Biochemist: The target is an RsbRD N-terminal domain-containing protein from Streptomyces, with this sequence: MTAEINTRLLVEILTARRDDFLAQWTRTIGDDLQGRLSLAELGHELGELYEAVLKAISVGGLDGRGEHFGEARGLLIELSRNRARQGFTPTETARSVFALKEVLEPSLAGEAASAQAYRTWRTRW

The starting minibinder is: MSYSEILEAYEKAVRLVEELSKESGGKMSAQEIAKKIEKILRKEGYSDEAIMVGLALVALELLFEGL

Co-folded model of the target and the binder:
């Protein structure tokens, strides 16, 4: 493991700040999509994905390729299919996932072991 | 659209992220990389749905990378 933040601490932050992070994430995506989805529907979809990601991290850590992310992957597949049927672009949909990274950034900036580790995480595709 | 098409699109997207990052010397943003991958996969005949799922899965995998 080369993670530079305590996984347990990350789980604690994501759990304690759930409502706030989810509200920020939903608003960010809602603004980006210019009202093409209701905030209530978007918040529900993102809420389910948020919980699945938090559960995955809690069980098996930060490896997004791991089997413990299976539920999150399944939810994301269905979300993406819905967005395709609704006429959104692939880039707009991938933006939804990256927007969570931006929402978490201020809370995690002080928890990284070094400014370089934080900067690498912040800019990783 | 089938899950095998999705898997193929996803696997190619993984490779393309690595290739484009190296090629640009790290100067392309995630959005710029995503747009280029979308164009490449569309030219290769993948459906928008397969491209969309593939890119979203790559984004999920990289969400905490390096953290």
């Amino acid at each position: 493991m080369t993670a530079e933040i305590n996984t347990r601490l990350l789980v604690e932050i994501l759990t304690a700040r759930r409502d706030d992070f989810l509200a920020q994430w939903t608003r960010t995506i809602g603004d980006d999509l210019q009202g093409r989805l209701s905030l209530a529907e978007l918040g529900h979809e993102l809420g389910e994905l948020y919980e699945a990601v938090l559960k995955a991290i809690s069980v098996g850590g930060l490896d997004g390729r791991g089997e413990h992310f299976g539920e999150a992957r399944g939810l994301l597949i269905e979300l993406s299919r819905n967005r395709a049927r609704q006429g959104f672009t692939p880039t707009e949909t991938a933006r939804s996932v990256f927007a969570l990274k931006e929402v978490l950034e201020p809370s995690l900036a002080g928890e990284a072991a070094s400014a370089q580790a934080y900067r690498t995480w912040r800019t990783r595709w | 659209m089938s899950y095998s098409e999705i898997l193929e699109a996803y696997e190619k997207a993984v490779r393309l992220v690595e290739e484009l990052s190296k090629e640009s010397g790290g100067k392309m943003s995630a959005q710029e990389i995503a747009k280029k991958i979308e164009k490449i996969l569309r030219k290769e005949g993948y459906s928008d749905e397969a491209i969309m799922v593939g890119l979203a899965l790559v984004a999920l995998e990289l969400l905490f990378e390096g953290l």

Structural biologist: Every structure and binding outcome here is computed rather than measured.

Biochemist: What does E61K/L67E do in the first round?

Structural biologist: It is predicted to impair binding severely. The binder's Glu61, in helix 3, forms a salt bridge with target Arg65, which lysine cannot keep. In the binder's tail, Leu67 lies against target Ile5 and Trp121, whereas glutamate only grazes Thr120 and Arg124. The pose also shifts. Losing either the charge pair or the hydrophobic contact could be responsible. The starting design remains the parent, on which the next replacements are made.

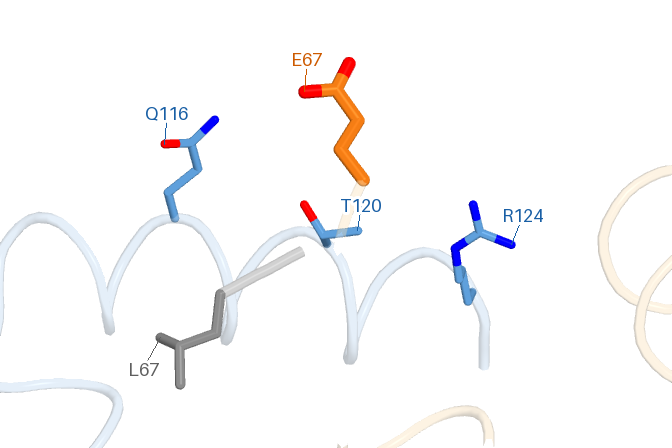
L67E near target Gln116, Thr120 and Arg124, with the old binder laid onto the new pose, the old side chain gray, the new one orange and target residues blue. Dashes in these pictures mark polar contacts in a single prediction; some don't hold up in repeat predictions, and the text doesn't count them.

Biochemist: What about K35T/E38Q in helix 2?

Structural biologist: Predicted binding is essentially unchanged, so the parent stays. Threonine at 35 makes less contact with target Thr91 than lysine does. Glutamine at 38 preserves glutamate's contact with target Pro90 and its hydrogen bonds to Thr91, including the backbone. That suggests position 38 can do without a charge.

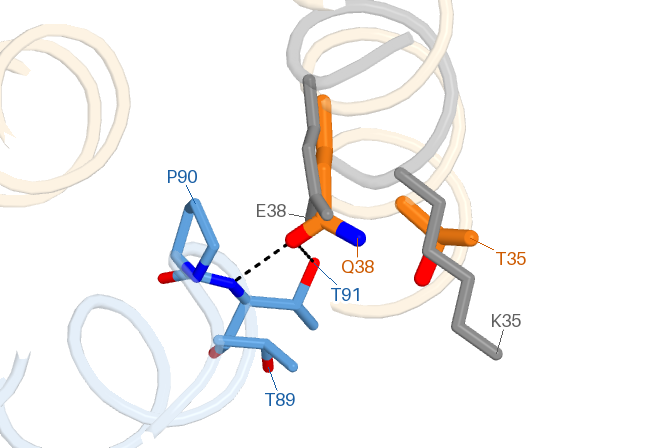
E38Q and K35T beside target Thr89, Pro90 and Thr91.

Biochemist: And V53A/L60P in helix 3?

Structural biologist: The pair is computed to be highly unfavorable. Alanine at 53 loses valine's contact with target Ile77 and scarcely reaches Ser80. The binder's Leu60 nestles among target Phe69, Ala72, Arg73 and Leu76, while proline meets Leu76 and Val97. Proline also lacks the amide hydrogen a helix needs, so it may distort the binding surface.

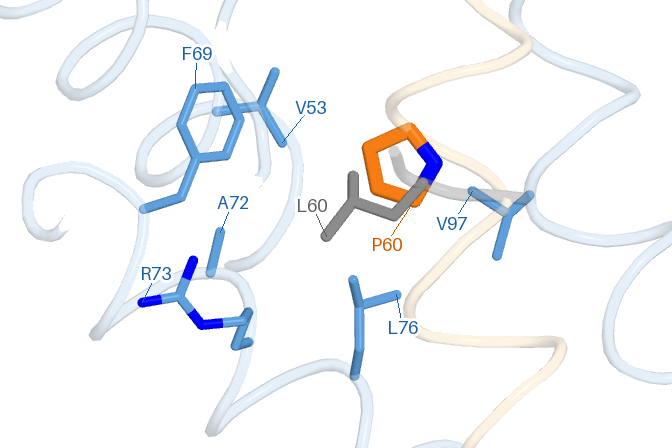
L60P among target Phe69, Ala72, Arg73, Leu76 and Val97.

Biochemist: How does E38W/V53Y fare?

Structural biologist: It is predicted to impair binding greatly. Tryptophan at 38 rests against target Thr89 and Pro90 but gives up the hydrogen bonds to Thr91. Tyrosine at 53 keeps target Ile77 and loses Ser80. Aromatic bulk seems a poor exchange for those interactions.

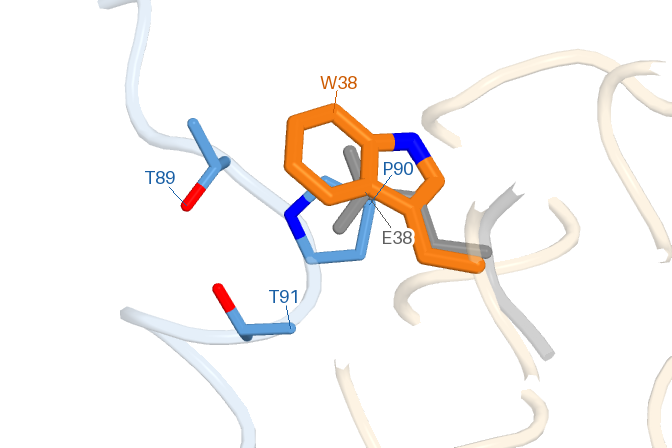
E38W next to target Thr89, Pro90 and Thr91.

Biochemist: What happens with L55F/F64I, both in helix 3?

Structural biologist: This round is computed to be unfavorable. The binder's Phe64 reaches a hydrophobic pocket formed by target Leu10, Val53, Ile57, Leu62 and Leu104. The shorter isoleucine meets Leu62, Gly64 and Phe69, probably leaving that pocket underfilled. Phenylalanine at 55 keeps leucine's contact with target Pro90 but loses Trp125, and the binder shifts.

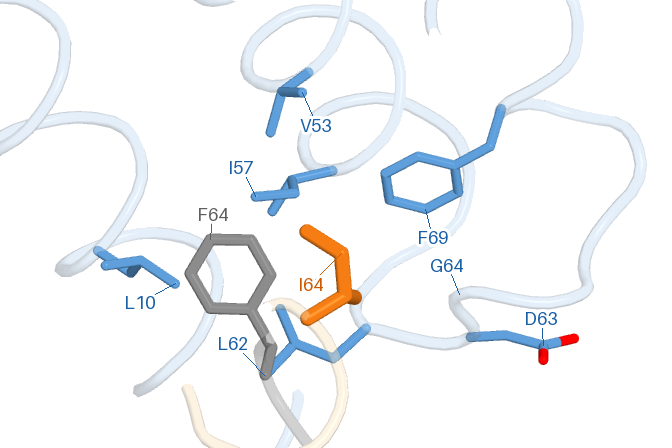
F64I with target Leu10, Val53, Ile57, Leu62, Gly64 and Phe69.

Biochemist: And V17P/R42A, in helices 1 and 2?

Structural biologist: They are predicted to impair binding, though the contacts hardly explain why. Position 17 still touches target Trp125, and position 42 loses only a glancing contact with target Pro90. Proline may destabilize helix 1.

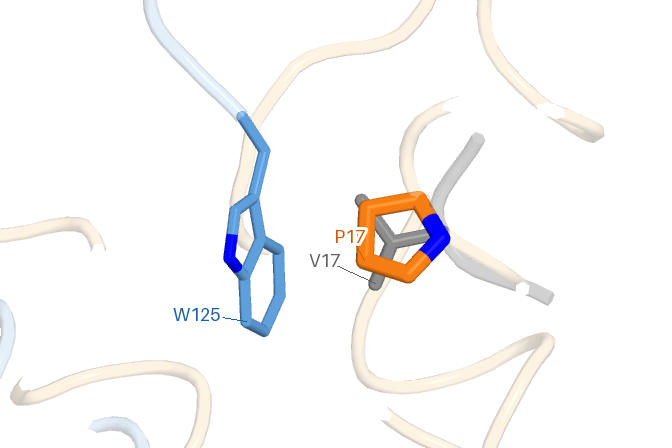
V17P beside target Trp125.

Biochemist: What comes of A56M/L60W in helix 3?

Structural biologist: The result is computed to be unfavorable. Methionine at 56 keeps alanine's contact with target Leu76 and adds Thr93, Ala94 and Val97. Tryptophan at 60 leaves target Ala72, Arg73 and Leu76 for residues including Trp25, Leu49 and Val53. Elsewhere, contacts with target Ala84, Thr91 and Phe98 are lost, so the extra bulk may disturb how the binder sits.

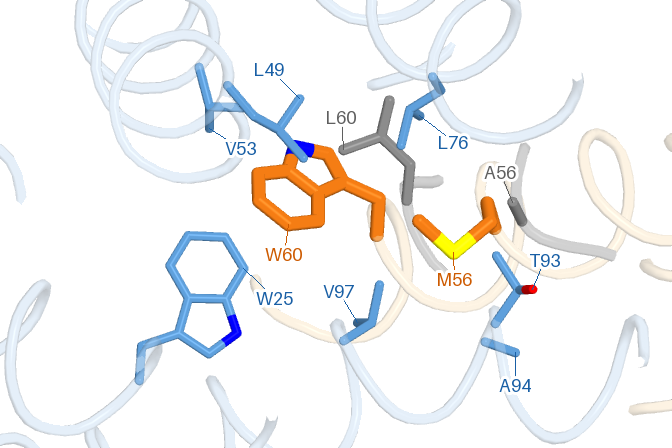
L60W and A56M among target Trp25, Leu49, Val53, Leu76, Thr93, Ala94 and Val97.

Biochemist: How about L57H/F64Y in the same helix?

Structural biologist: That is predicted to impair binding sharply. In the parent, Leu57 lies along target Arg73 and Phe64 occupies the hydrophobic pocket. The variant cannot be placed reliably, so its contacts are unknown. Burying tyrosine's hydroxyl could be costly, but that is conjecture.

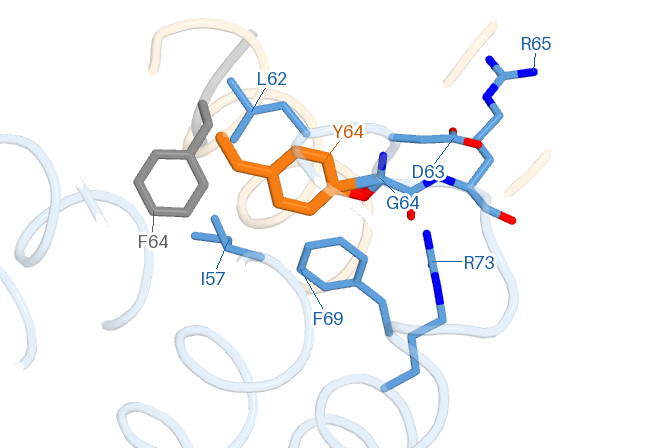
F64Y with target Ile57, Leu62, Arg65, Phe69 and Arg73.

Biochemist: What does D48K/M52T do, early in helix 3?

Structural biologist: It is predicted to improve binding, and this design becomes the parent. Aspartate at 48 only brushes target Pro90, whereas lysine lies against it and hydrogen-bonds to the backbone of Gly87 and Phe88. A long side chain ending in a donor plausibly suits this loop's carbonyls. Threonine at 52 retains methionine's contacts with target Ser80, Ala84, Pro90 and Thr93, dropping Arg83 and Thr89. Neither replacement can be credited alone.

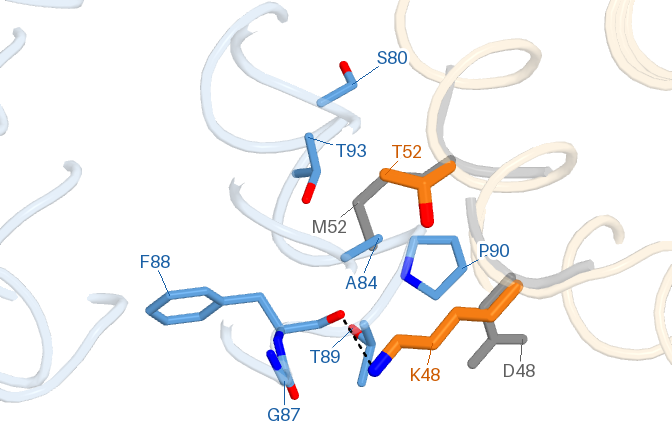
M52T and D48K with target Ser80, Ala84, Gly87, Phe88, Pro90 and Thr93.

Biochemist: On that parent, what about E49K/A59Q in helix 3?

Structural biologist: They are computed to be strongly unfavorable. The binder's Glu49 forms a salt bridge with target Arg81. Lysine loses it and brings a positive charge near Arg85. Glutamine at 59 keeps alanine's neighbors, target Val97 and Trp125, but puts a polar amide in hydrophobic surroundings. Both mismatches could contribute.

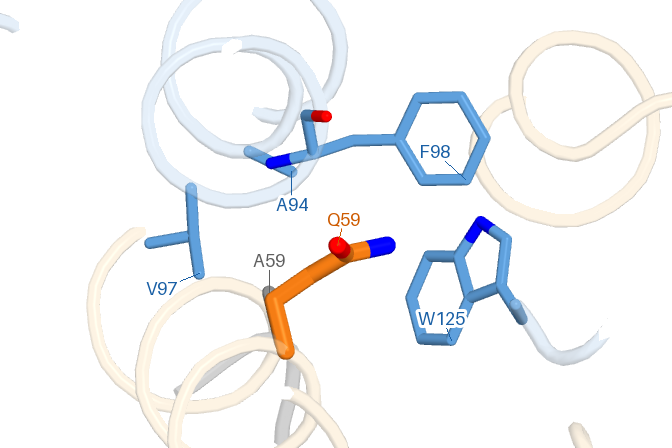
A59Q among target Ala94, Val97, Phe98 and Trp125.

Biochemist: And L55Y/F64Y?

Structural biologist: Binding is predicted to be greatly impaired. The parent's Leu55 touches target Pro90 and its Phe64 sits in the pocket, but the variant's placement is too uncertain to interpret. Both rounds with tyrosine at 64 end this way, which casts suspicion on it without isolating it.

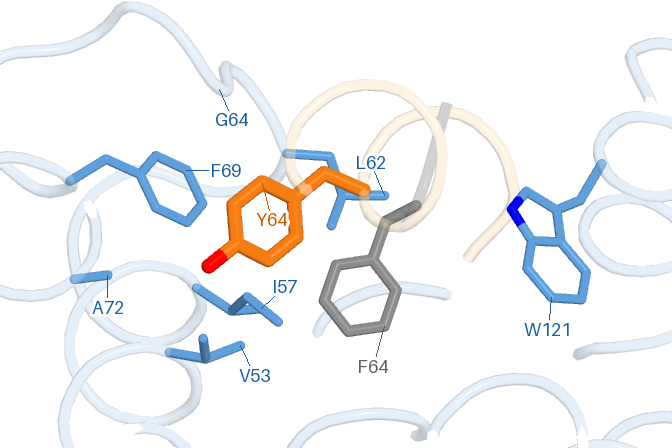
F64Y with target Val53, Ile57, Leu62, Phe69 and Trp121.

Biochemist: What is the effect of T52S/G66S?

Structural biologist: It is computed to be about neutral, and the parent is kept. Serine at 52 holds on to target Pro90 but loses Ser80, Ala84 and Thr93. In the tail, serine at 66 meets target Thr120, where glycine only skims Ala117 and Trp121. The effects may be small or may cancel.

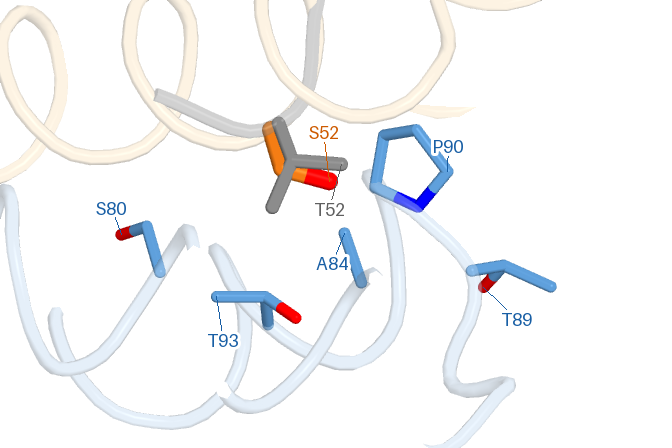
T52S near target Ser80, Ala84, Pro90 and Thr93.

Biochemist: How does K48V/A59W compare?

Structural biologist: Predicted binding hardly moves, so neither is carried forward. Valine at 48 keeps target Pro90 but cannot make lysine's hydrogen bonds to the loop. Tryptophan at 59 keeps target Val97 and exchanges Trp125 for Phe98. Either those hydrogen bonds are dispensable or other contacts compensate.

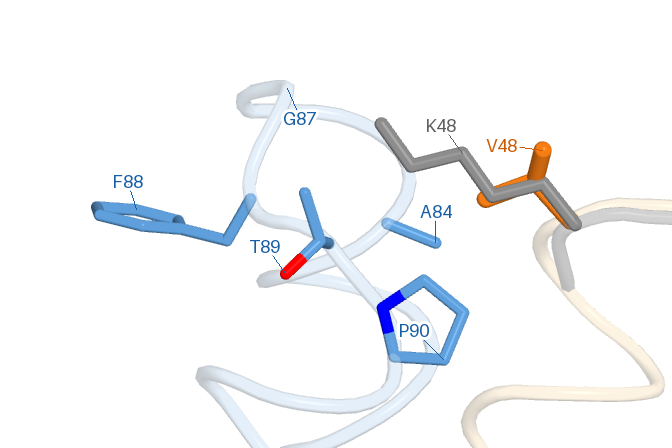
K48V beside target Gly87, Phe88, Thr89 and Pro90.

Biochemist: What about E38L/K48Y?

Structural biologist: This pair is predicted to impair binding. Both new side chains touch target Pro90, but the hydrogen bonds to Thr91, Gly87 and Phe88 disappear. Since the previous round tolerates losing those from position 48, I suspect position 38, although tyrosine's bulk may matter too.

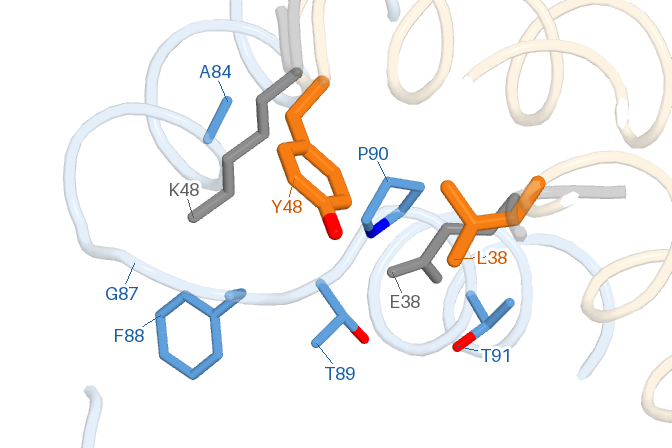
K48Y and E38L around target Gly87, Phe88, Pro90 and Thr91.

Biochemist: And M1F/G66L, at the binder's two ends?

Structural biologist: The combination is computed to be unfavorable. Phenylalanine at 1 touches target Arg81 just as methionine does. Leucine at 66 gains target Thr120, but the binder's Glu65 loses target Arg124 and its Leu67 loses target Ile5. A bulky residue in place of glycine may rearrange the tail.

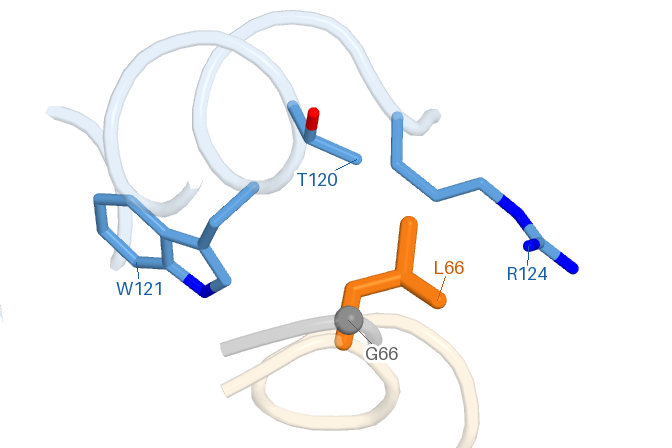
G66L near target Thr120, Trp121 and Arg124.

Biochemist: What happens with E18R/V53I?

Structural biologist: This round is computed to be favorable, and both replacements enter the parent. Isoleucine at 53 touches target Ile77 and Ser80 as valine does, perhaps more snugly with its extra carbon. In helix 1, Glu18 has no consistent target contact, and arginine there approaches target Arg65, a like charge that does not explain a gain. Elsewhere, the binder's Ala30 gains a backbone-to-backbone hydrogen bond with target Thr123, and its Leu67 reaches target Tyr118. Which replacement helps is unresolved.

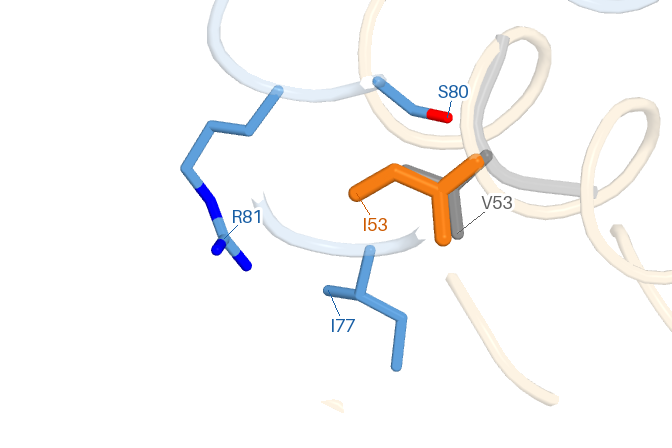
V53I beside target Ile77, Ser80 and Arg81.

Biochemist: How does A30D/G66S fare?

Structural biologist: It is predicted to impair binding severely. Aspartate at 30, in helix 2, keeps alanine's contacts with target Phe98 and Trp125, adding a salt bridge to Lys101 and a hydrogen bond to Trp125. However, the backbone bond to Thr123 goes, as do contacts elsewhere with target Ser80, Ala84 and Thr91. Position 66 merely grazes target Arg124 instead of Trp121. G66S also appears in a neutral round, so a charge against the aromatic patch is the likelier cause.

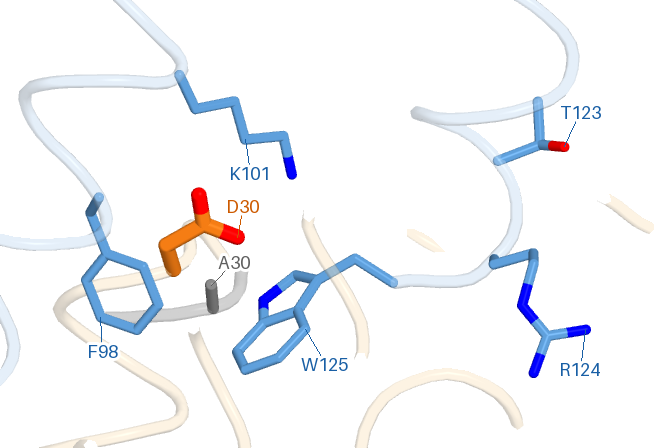
A30D among target Phe98, Lys101, Thr123 and Trp125.

Biochemist: Which design comes out best overall?

Structural biologist: The one carrying E18R/D48K/M52T/V53I. Together these are predicted to improve binding greatly over the start, with a confidently modelled interface. Its sequence is: MSYSEILEAYEKAVRLVRELSKESGGKMSAQEIAKKIEKILRKEGYSKEAITIGLALVALELLFEGL

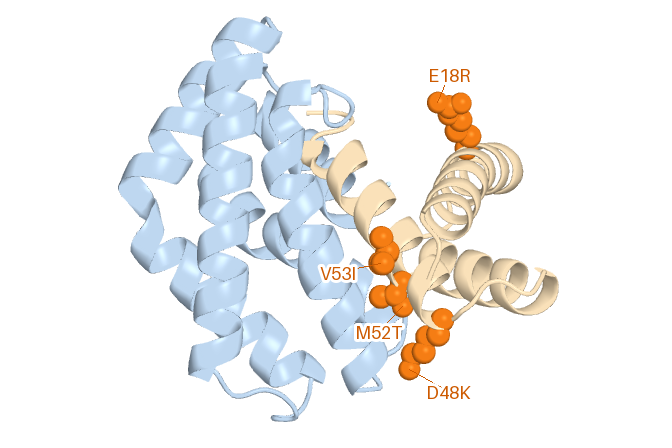
The whole final complex, with the target pale blue, the binder pale orange and side chains that differ from the start as orange spheres.

Biochemist: So what does this target want from a binder?

Structural biologist: The predictions favor a largely hydrophobic face on helix 3, though paired replacements make each preference an inference. That means phenylalanine at 64 for the pocket around target Leu10, Val53 and Ile57, leucine at 60 against target Phe69 and Leu76, and a medium, branched side chain at 53 beside target Ile77. Compact threonine suits 52. The binder's nonpolar Val17, Ala30, Ile33 and Leu62 gather around target Trp125, and its Leu67 meets target Tyr118 and Trp121.

Around that face, they favor glutamate or glutamine at 38 to hydrogen-bond with target Thr91, and an acid at 49 for target Arg81. Lysine at 48 suits the target's loop at Phe88, although valine is tolerated alongside A59W.

They disfavor helical prolines, charge reversals at 49 and 61, acids at 30 and 67, isoleucine or tyrosine at 64, and added bulk at 56 and 60 together, even though those larger side chains touch more of the target.